# Designing a minibinder against a Mobiluncus TerB-C domain-containing protein

The target is a TerB-C domain-containing protein from Mobiluncus, or possibly one domain of it.

Target sequence: MDEGEEEIRLVLQHMHQQKVITDQEFKDMNTLIDDDGTLGALAGISAVVQNDPNGIPSELLDEILALEPVFDEEYYQDMLDALQERV

Starting binder sequence: MSEEEKEELKREYERLKRIIEEDPEVESPIGMLNNLTENYIEQGQFDLAAIVAELLRRRIERAARERQ

Computed backbone of the complex, before any changes:
């Protein structure tokens, strides 16, 4: 699972570099990945997007959606759909 | 999800939320999961809320074990 996690962590770095997430949020999201894997990652990303829908650049949203092949759990598509409905 | 299952989820979430409020050493990521669970409940997406609430429960249990 490390290769999919590496792709997710690169997207998180972009979110952090563009100040979409704070230093604390970045640390928290890496902790979620360490403990809960790709589901933890998607939950963390979903939490950020739903909390600040207007502050998410479309380029980052595209990068997040491109992670779909990494998310292989049964409910991931429903979570991605809910994330997209946030604009 | 049936109305009975929705009521059970709401009760379970309220219990988890109270545990978080009473435990000052609970990890910061729990706040993110808590907010997401409430958002899904408000949106009527109870299946998704149940998934996130399970992650929330796991973190609460993990934090409790680390204090032993």
């Amino acid at each position: 699972m490390d290769e999919g996690e590496e792709e997710i962590r690169l997207v998180l770095q972009h979110m952090h570099q563009q100040k979409v997430i704070t230093d604390q949020e970045f640390k928290d999201m890496n902790t979620l990945i360490d403990d809960d894997g790709t589901l933890g990652a998607l939950a963390g990303i979903s939490a950020v997007v739903q909390n600040d829908p207007n502050g998410i650049p479309s380029e980052l949203l595209d990068e997040i959606l491109a992670l779909e092949p990494v998310f292989d759990e049964e409910y991931y598509q429903d979570m991605l759909d809910a994330l997209q409905e946030r604009v | 999800m049936s109305e009975e299952e929705k009521e059970e989820l709401k009760r379970e979430y309220e219990r988890l939320k109270r545990i978080i409020e009473e435990d000052p050493e609970v990890e910061s990521p729990i706040g993110m999961l808590n907010n997401l669970t409430e958002n899904y409940i408000e949106q009527g997406q109870f299946d998704l809320a149940a998934i996130v609430a399970e992650l929330l429960r796991r973190r609460i249990e993990r934090a409790a074990r680390e204090r032993q």

All structures and binding effects described here are computational predictions, with no experimental measurements behind them.

1. What does M32E, in the binder's second helix, do to the starting design? Prediction: computed binding goes down sharply, and the starting design remains the incumbent, the best so far. Binder M32 rests against target M29, G44 and A47, whereas the glutamate candidate has no reliable bound model. That patch is largely nonpolar, so it probably cannot repay the cost of stripping water from a carboxylate.

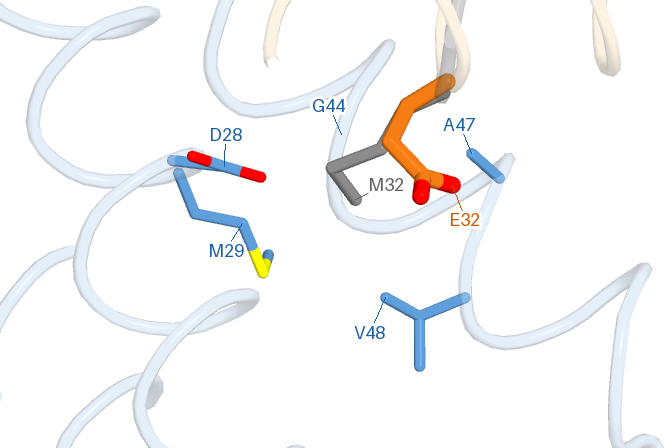
M32E overlaid on the earlier pose, with the old side chain in gray, the new one in orange, and target D28, M29, G44, A47 and V48 in blue. The close-ups each come from a single predicted structure, whose polar contacts are dashed; the text goes by what most predictions agree on, which may be fewer bonds.

2. How does R59Q, in the third helix, compare with the incumbent? Prediction: it is far inferior by the score. Binder R59 forms salt bridges with target D35 and D36, and with glutamine the binder cannot be placed with confidence. Glutamine can hydrogen bond, but it is shorter and neutral, which suggests that this acidic pair calls for charge, reach or both.

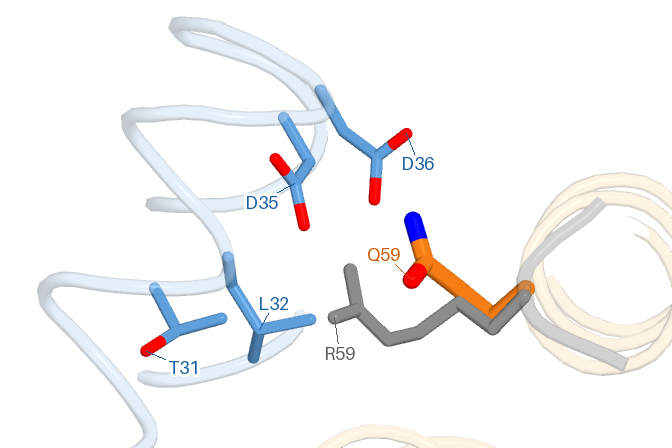
R59Q overlaid on the earlier pose, beside target T31, L32, D35 and D36.

3. What about R59M at the same position? Prediction: affinity decreases greatly in the model, and arginine stays. No dependable complex emerges. Methionine is long and flexible but cannot form salt bridges with target D35 and D36, so a long side chain alone appears insufficient.

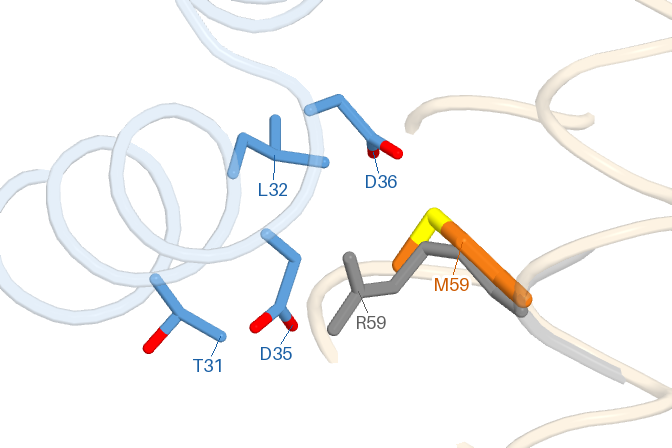
R59M superimposed on the earlier pose, with target T31, L32, D35 and D36.

4. What follows from E27N+L33A? Prediction: there is a large drop in computed binding, and neither mutation is kept. Binder E27 lies in a loop with no stable target contact, while L33 in the second helix lies against target L32. The candidate's binding mode is uncertain. Losing the leucine-to-leucine contact is a plausible cause, but the effects of the two mutations cannot be separated.

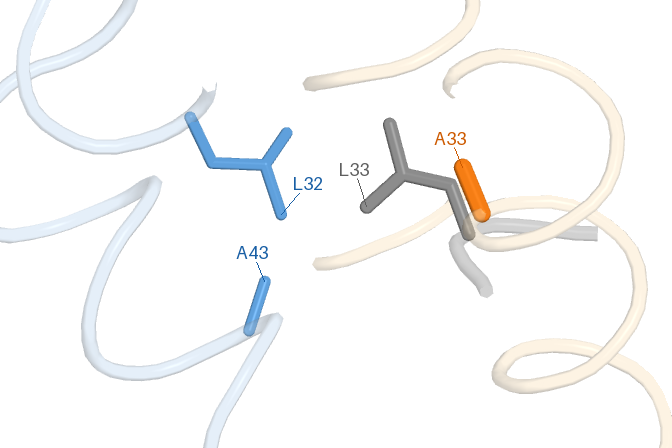
L33A overlaid on the earlier pose, near target L32 and A43.

5. How does L48P, near the start of the third helix, fare? Prediction: computed binding goes up, and this candidate becomes the incumbent. Proline touches target D78 and M79, as leucine does. Elsewhere, binder Y40 gains contact with target Q50 and A82, and binder Q45 hydrogen bonds to target E85, while binder I51 loses target L39. Proline is often tolerated in a helix's first turn, and its compact ring may let neighboring residues settle closer to the target.

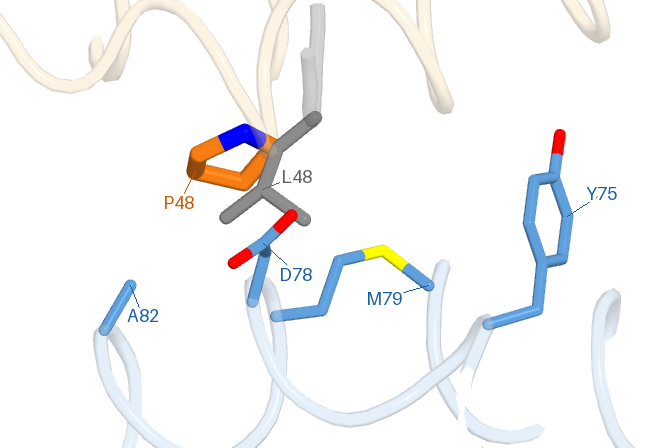
L48P with target Y75, D78, M79 and A82.

6. What happens when L33F is added to this incumbent? Prediction: the candidate is inferior by the score, so leucine stays. Phenylalanine keeps the contact with target L32 and also reaches target A43, so the contacts alone do not explain the decline. The rigid ring may suit this space less well than a branched aliphatic chain.

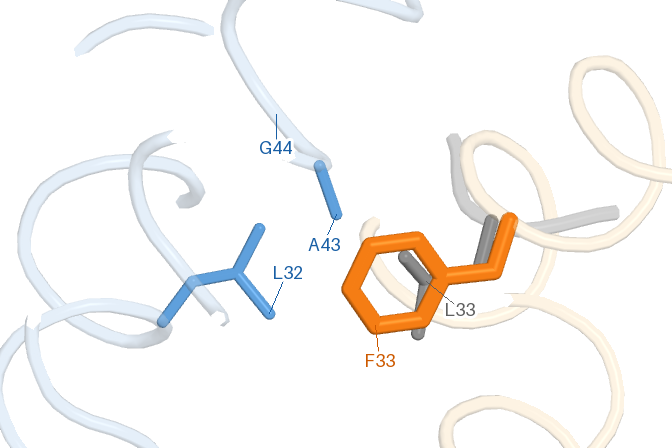
L33F with target L32, A43 and G44.

7. Which way does I51W, in the third helix, move the design? Prediction: modelled affinity decreases steeply, and the mutation is dropped. Isoleucine contacts target Y75 and M79, while tryptophan keeps Y75 and exchanges M79 for target L42 and A43. Binder R62 gains contact with target D35, but binder P48 loses target M79, and binder D47 moves away from the like-charged target D78. The bulky indole probably displaces this end of the helix, at a cost the new contacts do not cover.

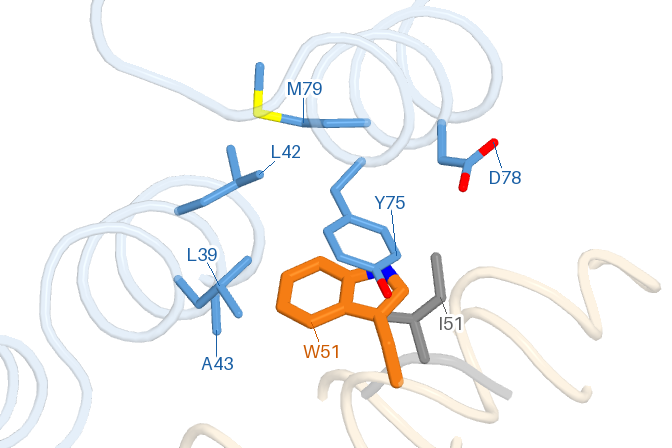
I51W among target L39, L42, A43, Y75, D78 and M79.

8. What does P29N+Y40L do, with both mutations in the second helix? Prediction: it is much inferior by the score, and the incumbent stands. Binder P29 sits against target D28 and L32, and binder Y40 against target Q50 and A82. The candidate yields no trustworthy arrangement. A polar amide beside target L32 could be costly, as could the loss of the tyrosine ring, and this pair does not tell them apart.

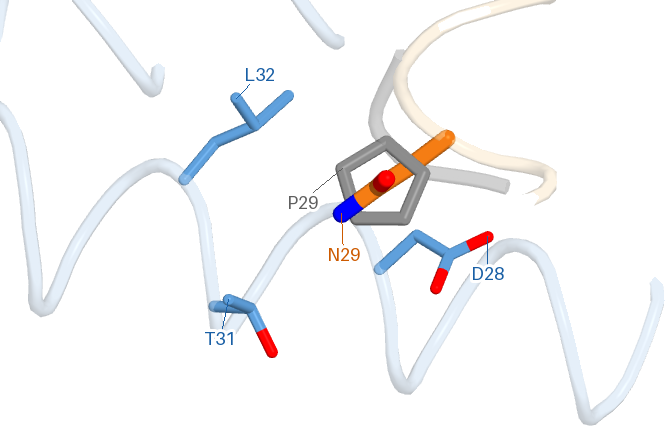
P29N overlaid on the earlier pose, with target D28, T31 and L32.

9. And what of P29V alone? Prediction: computed affinity increases, giving a new incumbent that carries P29V+L48P. Valine preserves the contacts with target D28 and L32 and adds a backbone hydrogen bond to D28. Unlike proline, valine has a backbone NH to donate. The gain probably comes from making that bond while keeping a compact nonpolar side chain beside target L32.

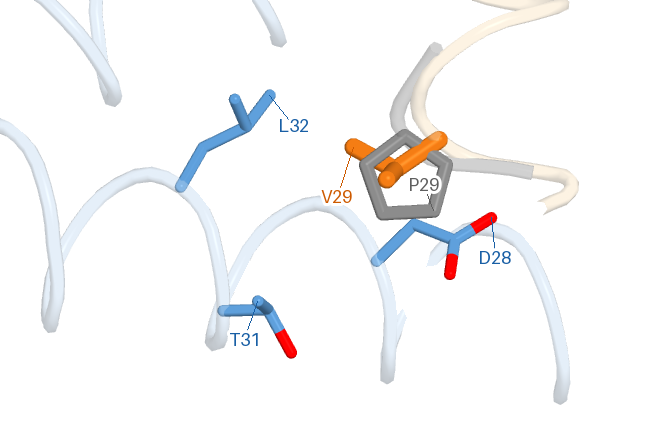
P29V with target D28, T31 and L32.

10. How does the neighboring mutation S28K turn out? Prediction: computed binding falls a long way, and serine is retained. At the start of the second helix, binder S28 hydrogen bonds to target Q24 and D28 and nestles against Q24. With lysine, the model finds no convincing placement. Although lysine complements the nearby acidic residues in charge, it is probably too long to reproduce the close bonds of a small hydroxyl.

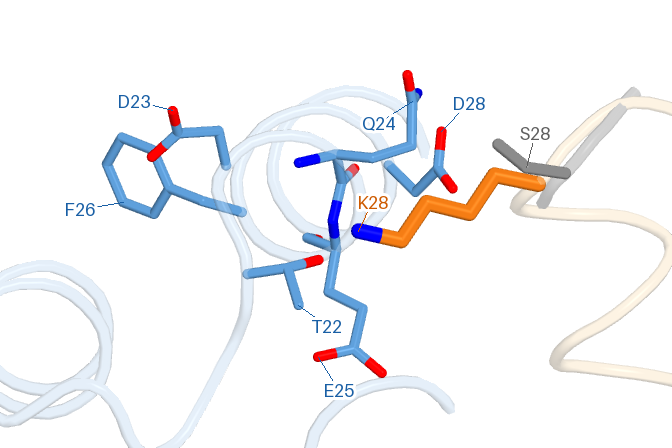
S28K superimposed on the earlier pose, near target D23, Q24, E25 and D28.

11. What is the effect of Q43N+R58K? Prediction: modelled affinity is essentially unchanged, and the incumbent is kept. In the second helix, the shorter asparagine gives up Q43's hydrogen bond to target Q50, and binder Q45 also loses contact with target A82. In the third helix, K58 forms a salt bridge with target D36, where R58 has no lasting contact. The gain and losses may cancel, or each may matter little.

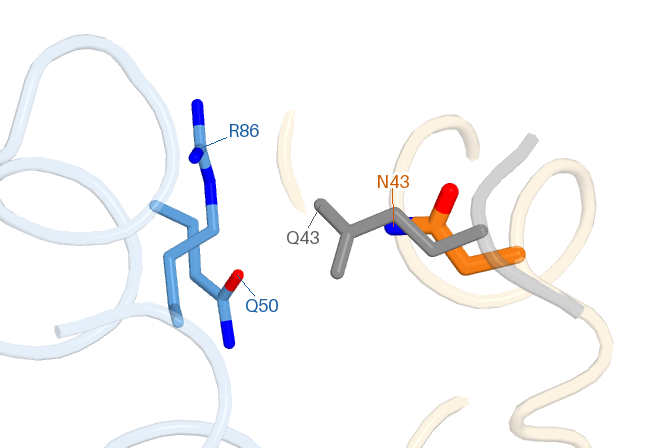
Q43N with target Q50 and R86.

12. Where does M32Y leave the design? Prediction: it is far inferior by the score, and methionine remains. In the incumbent, binder M32 contacts target E25, M29 and A47. Tyrosine keeps E25 and A47, hydrogen bonds to E25 and reaches target V48, but loses M29. Binder S28 and V29 lose their hydrogen bonds to target Q24 and D28 respectively, and binder L33 shifts from target L32 to A43. Together with M32E, this suggests a site suited to a flexible nonpolar chain, where a large ring unseats its neighbors.

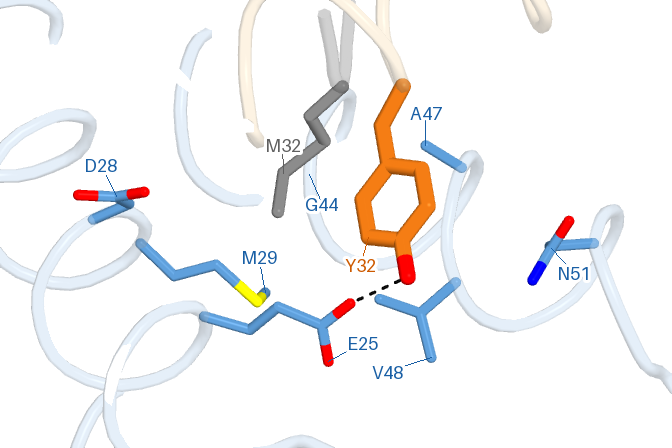
M32Y among target E25, M29, G44, A47 and V48.

13. What comes of L55K, in the third helix? Prediction: expected affinity decreases sharply, and the candidate is set aside. Binder L55 makes a hydrophobic contact with target L39, and the lysine version has no well-defined bound position. Target D36 is nearby, but any attraction to it seems too weak to offset placing a charge against leucine.

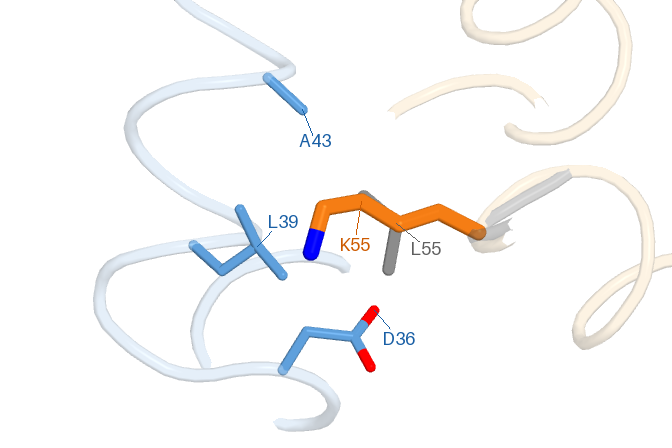
L55K overlaid on the earlier pose, with target D36, L39 and A43.

14. How does R59T compare? Prediction: computed binding goes down heavily, leaving the incumbent in place. Arginine lies along target L32 and D35 and forms salt bridges with D35 and D36, while threonine only grazes target L32 and D36. Farther off, binder S28 and V29 lose their respective hydrogen bonds to target Q24 and D28, and binder M32 loses target E25. Glutamine, methionine and threonine all remove the positive charge, so the salt bridges probably help position the whole binder.

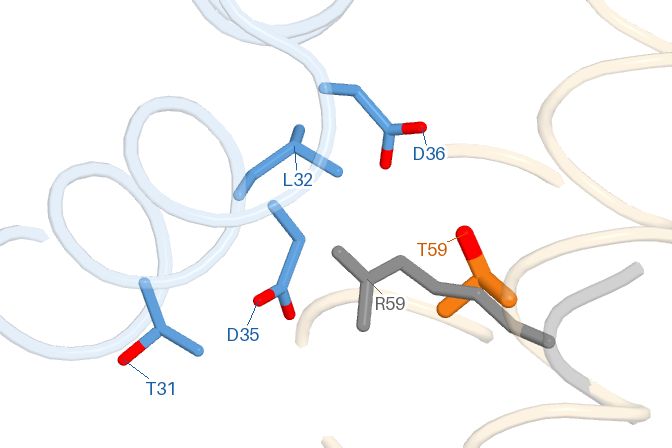
R59T with target T31, L32, D35 and D36.

15. What happens with Q43R+R59M? Prediction: the pair is inferior by the score by a wide margin, and is not kept. It replaces both the glutamine that bonds to target Q50 and the arginine that pairs with target D35 and D36, and no credible complex results. R59M alone is very damaging in the starting design, so it may be enough to explain this outcome. An arginine at binder position 43 does not rescue it, and the separate effect of Q43R is unknown.

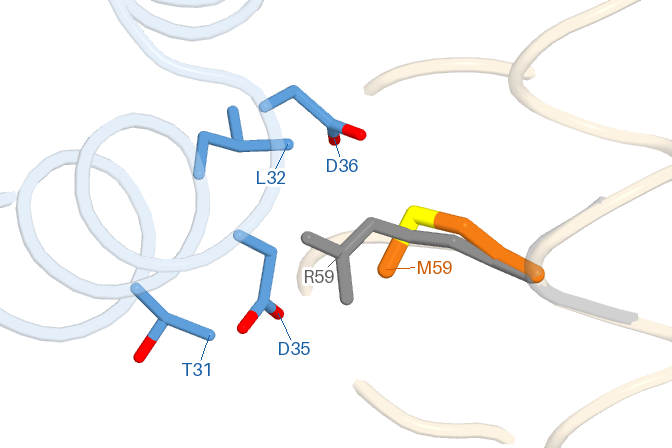
R59M overlaid on the earlier pose, beside target T31, L32, D35 and D36.

16. What does V26A+A53L bring? Prediction: the candidate is superior by the score, and both mutations join P29V+L48P in the incumbent. Binder position 26 is in a loop and position 53 is in the third helix, and neither holds a stable contact with the target before or after. The contacts therefore do not explain the gain. A change in the binder's own packing or loop shape is possible, but neither mutation can be credited alone.

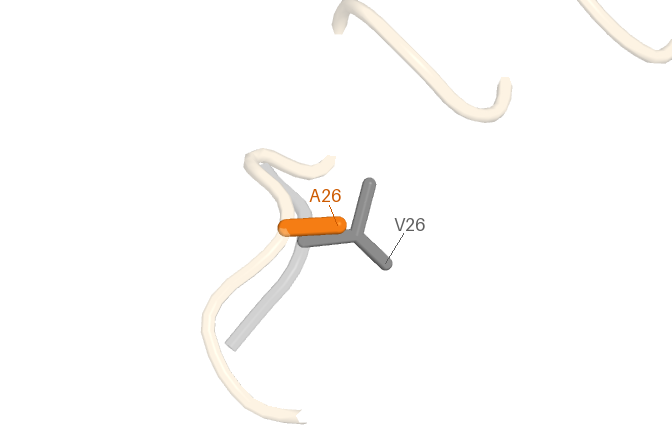
V26A, with no target residue close enough to be drawn.

17. How does D47L+I51A, in the third helix, perform? Prediction: computed affinity decreases, and the incumbent holds. Binder D47 touches target D78 despite their like charges, and leucine keeps that contact without the repulsion. Binder I51 contacts target Y76 and M79, whereas alanine reaches only M79. Binder Y40 gains contacts with target M79 and A82. The lost bulk at position 51 may outweigh any electrostatic relief, although neither mutation is tested alone.

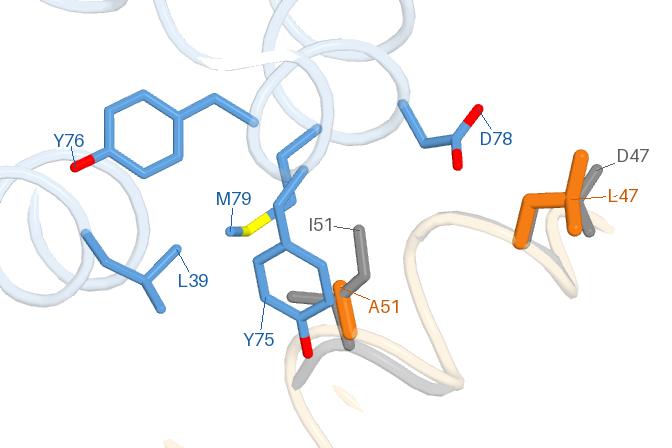
D47L+I51A with target L39, Y75, Y76, D78 and M79.

The best design overall is candidate 16, which carries V26A+P29V+L48P+A53L. It is far superior to the starting design by the score, and its interface is predicted with confidence.

Final binder sequence: MSEEEKEELKREYERLKRIIEEDPEAESVIGMLNNLTENYIEQGQFDPAAIVLELLRRRIERAARERQ

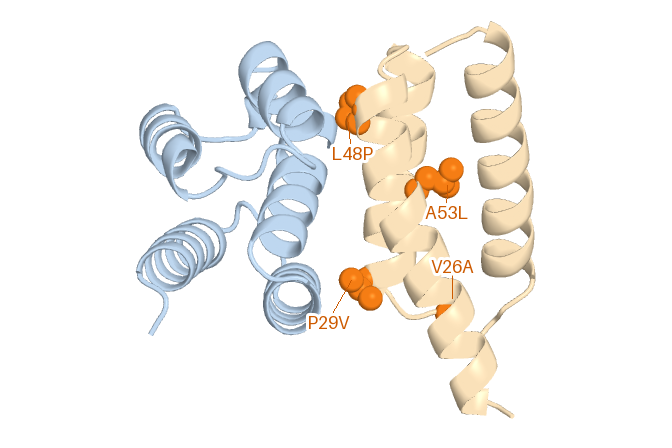
The whole final complex, with the target in pale blue, the binder in pale orange, and the side chains of V26A+P29V+L48P+A53L as orange spheres.

The predictions favor a binder whose second and third helices present a nonpolar face made of moderately sized side chains. Flexible M32 lies against target M29 and A47, L33 against target L32, I51 against target Y76 and M79, and L55 against target L39. Binder L36, against target A43, S46, A47 and Q50, and binder V52, against target M79, complete this face, although no candidate varies them.

Around that face, the predictions favor closely fitted polar contacts. Binder S28 offers a small hydroxyl to target Q24 and D28, and binder V29 combines nonpolar contact with a backbone hydrogen bond to target D28. The long, positive R59 pairs with target D35 and D36, supported by binder R62. At the other end, compact P48 is preferred to leucine beside target D78 and M79. Binder Y40 and Q43 meet target Q50, though the Q43 bond appears dispensable when R58K is also present. Away from the target, A26 and L53 are favored as a pair.

The predictions argue against a charged replacement at binder position 32 or 55, aromatic rings at 32, 33 or 51, lysine at 28, and neutral replacements for R59. Alanine at 33 or 51 and the combination P29N+Y40L also look unfavorable, although that evidence comes only from paired mutations. A larger side chain that reaches new target residues can still lower computed binding, especially when its neighbors lose contacts of their own.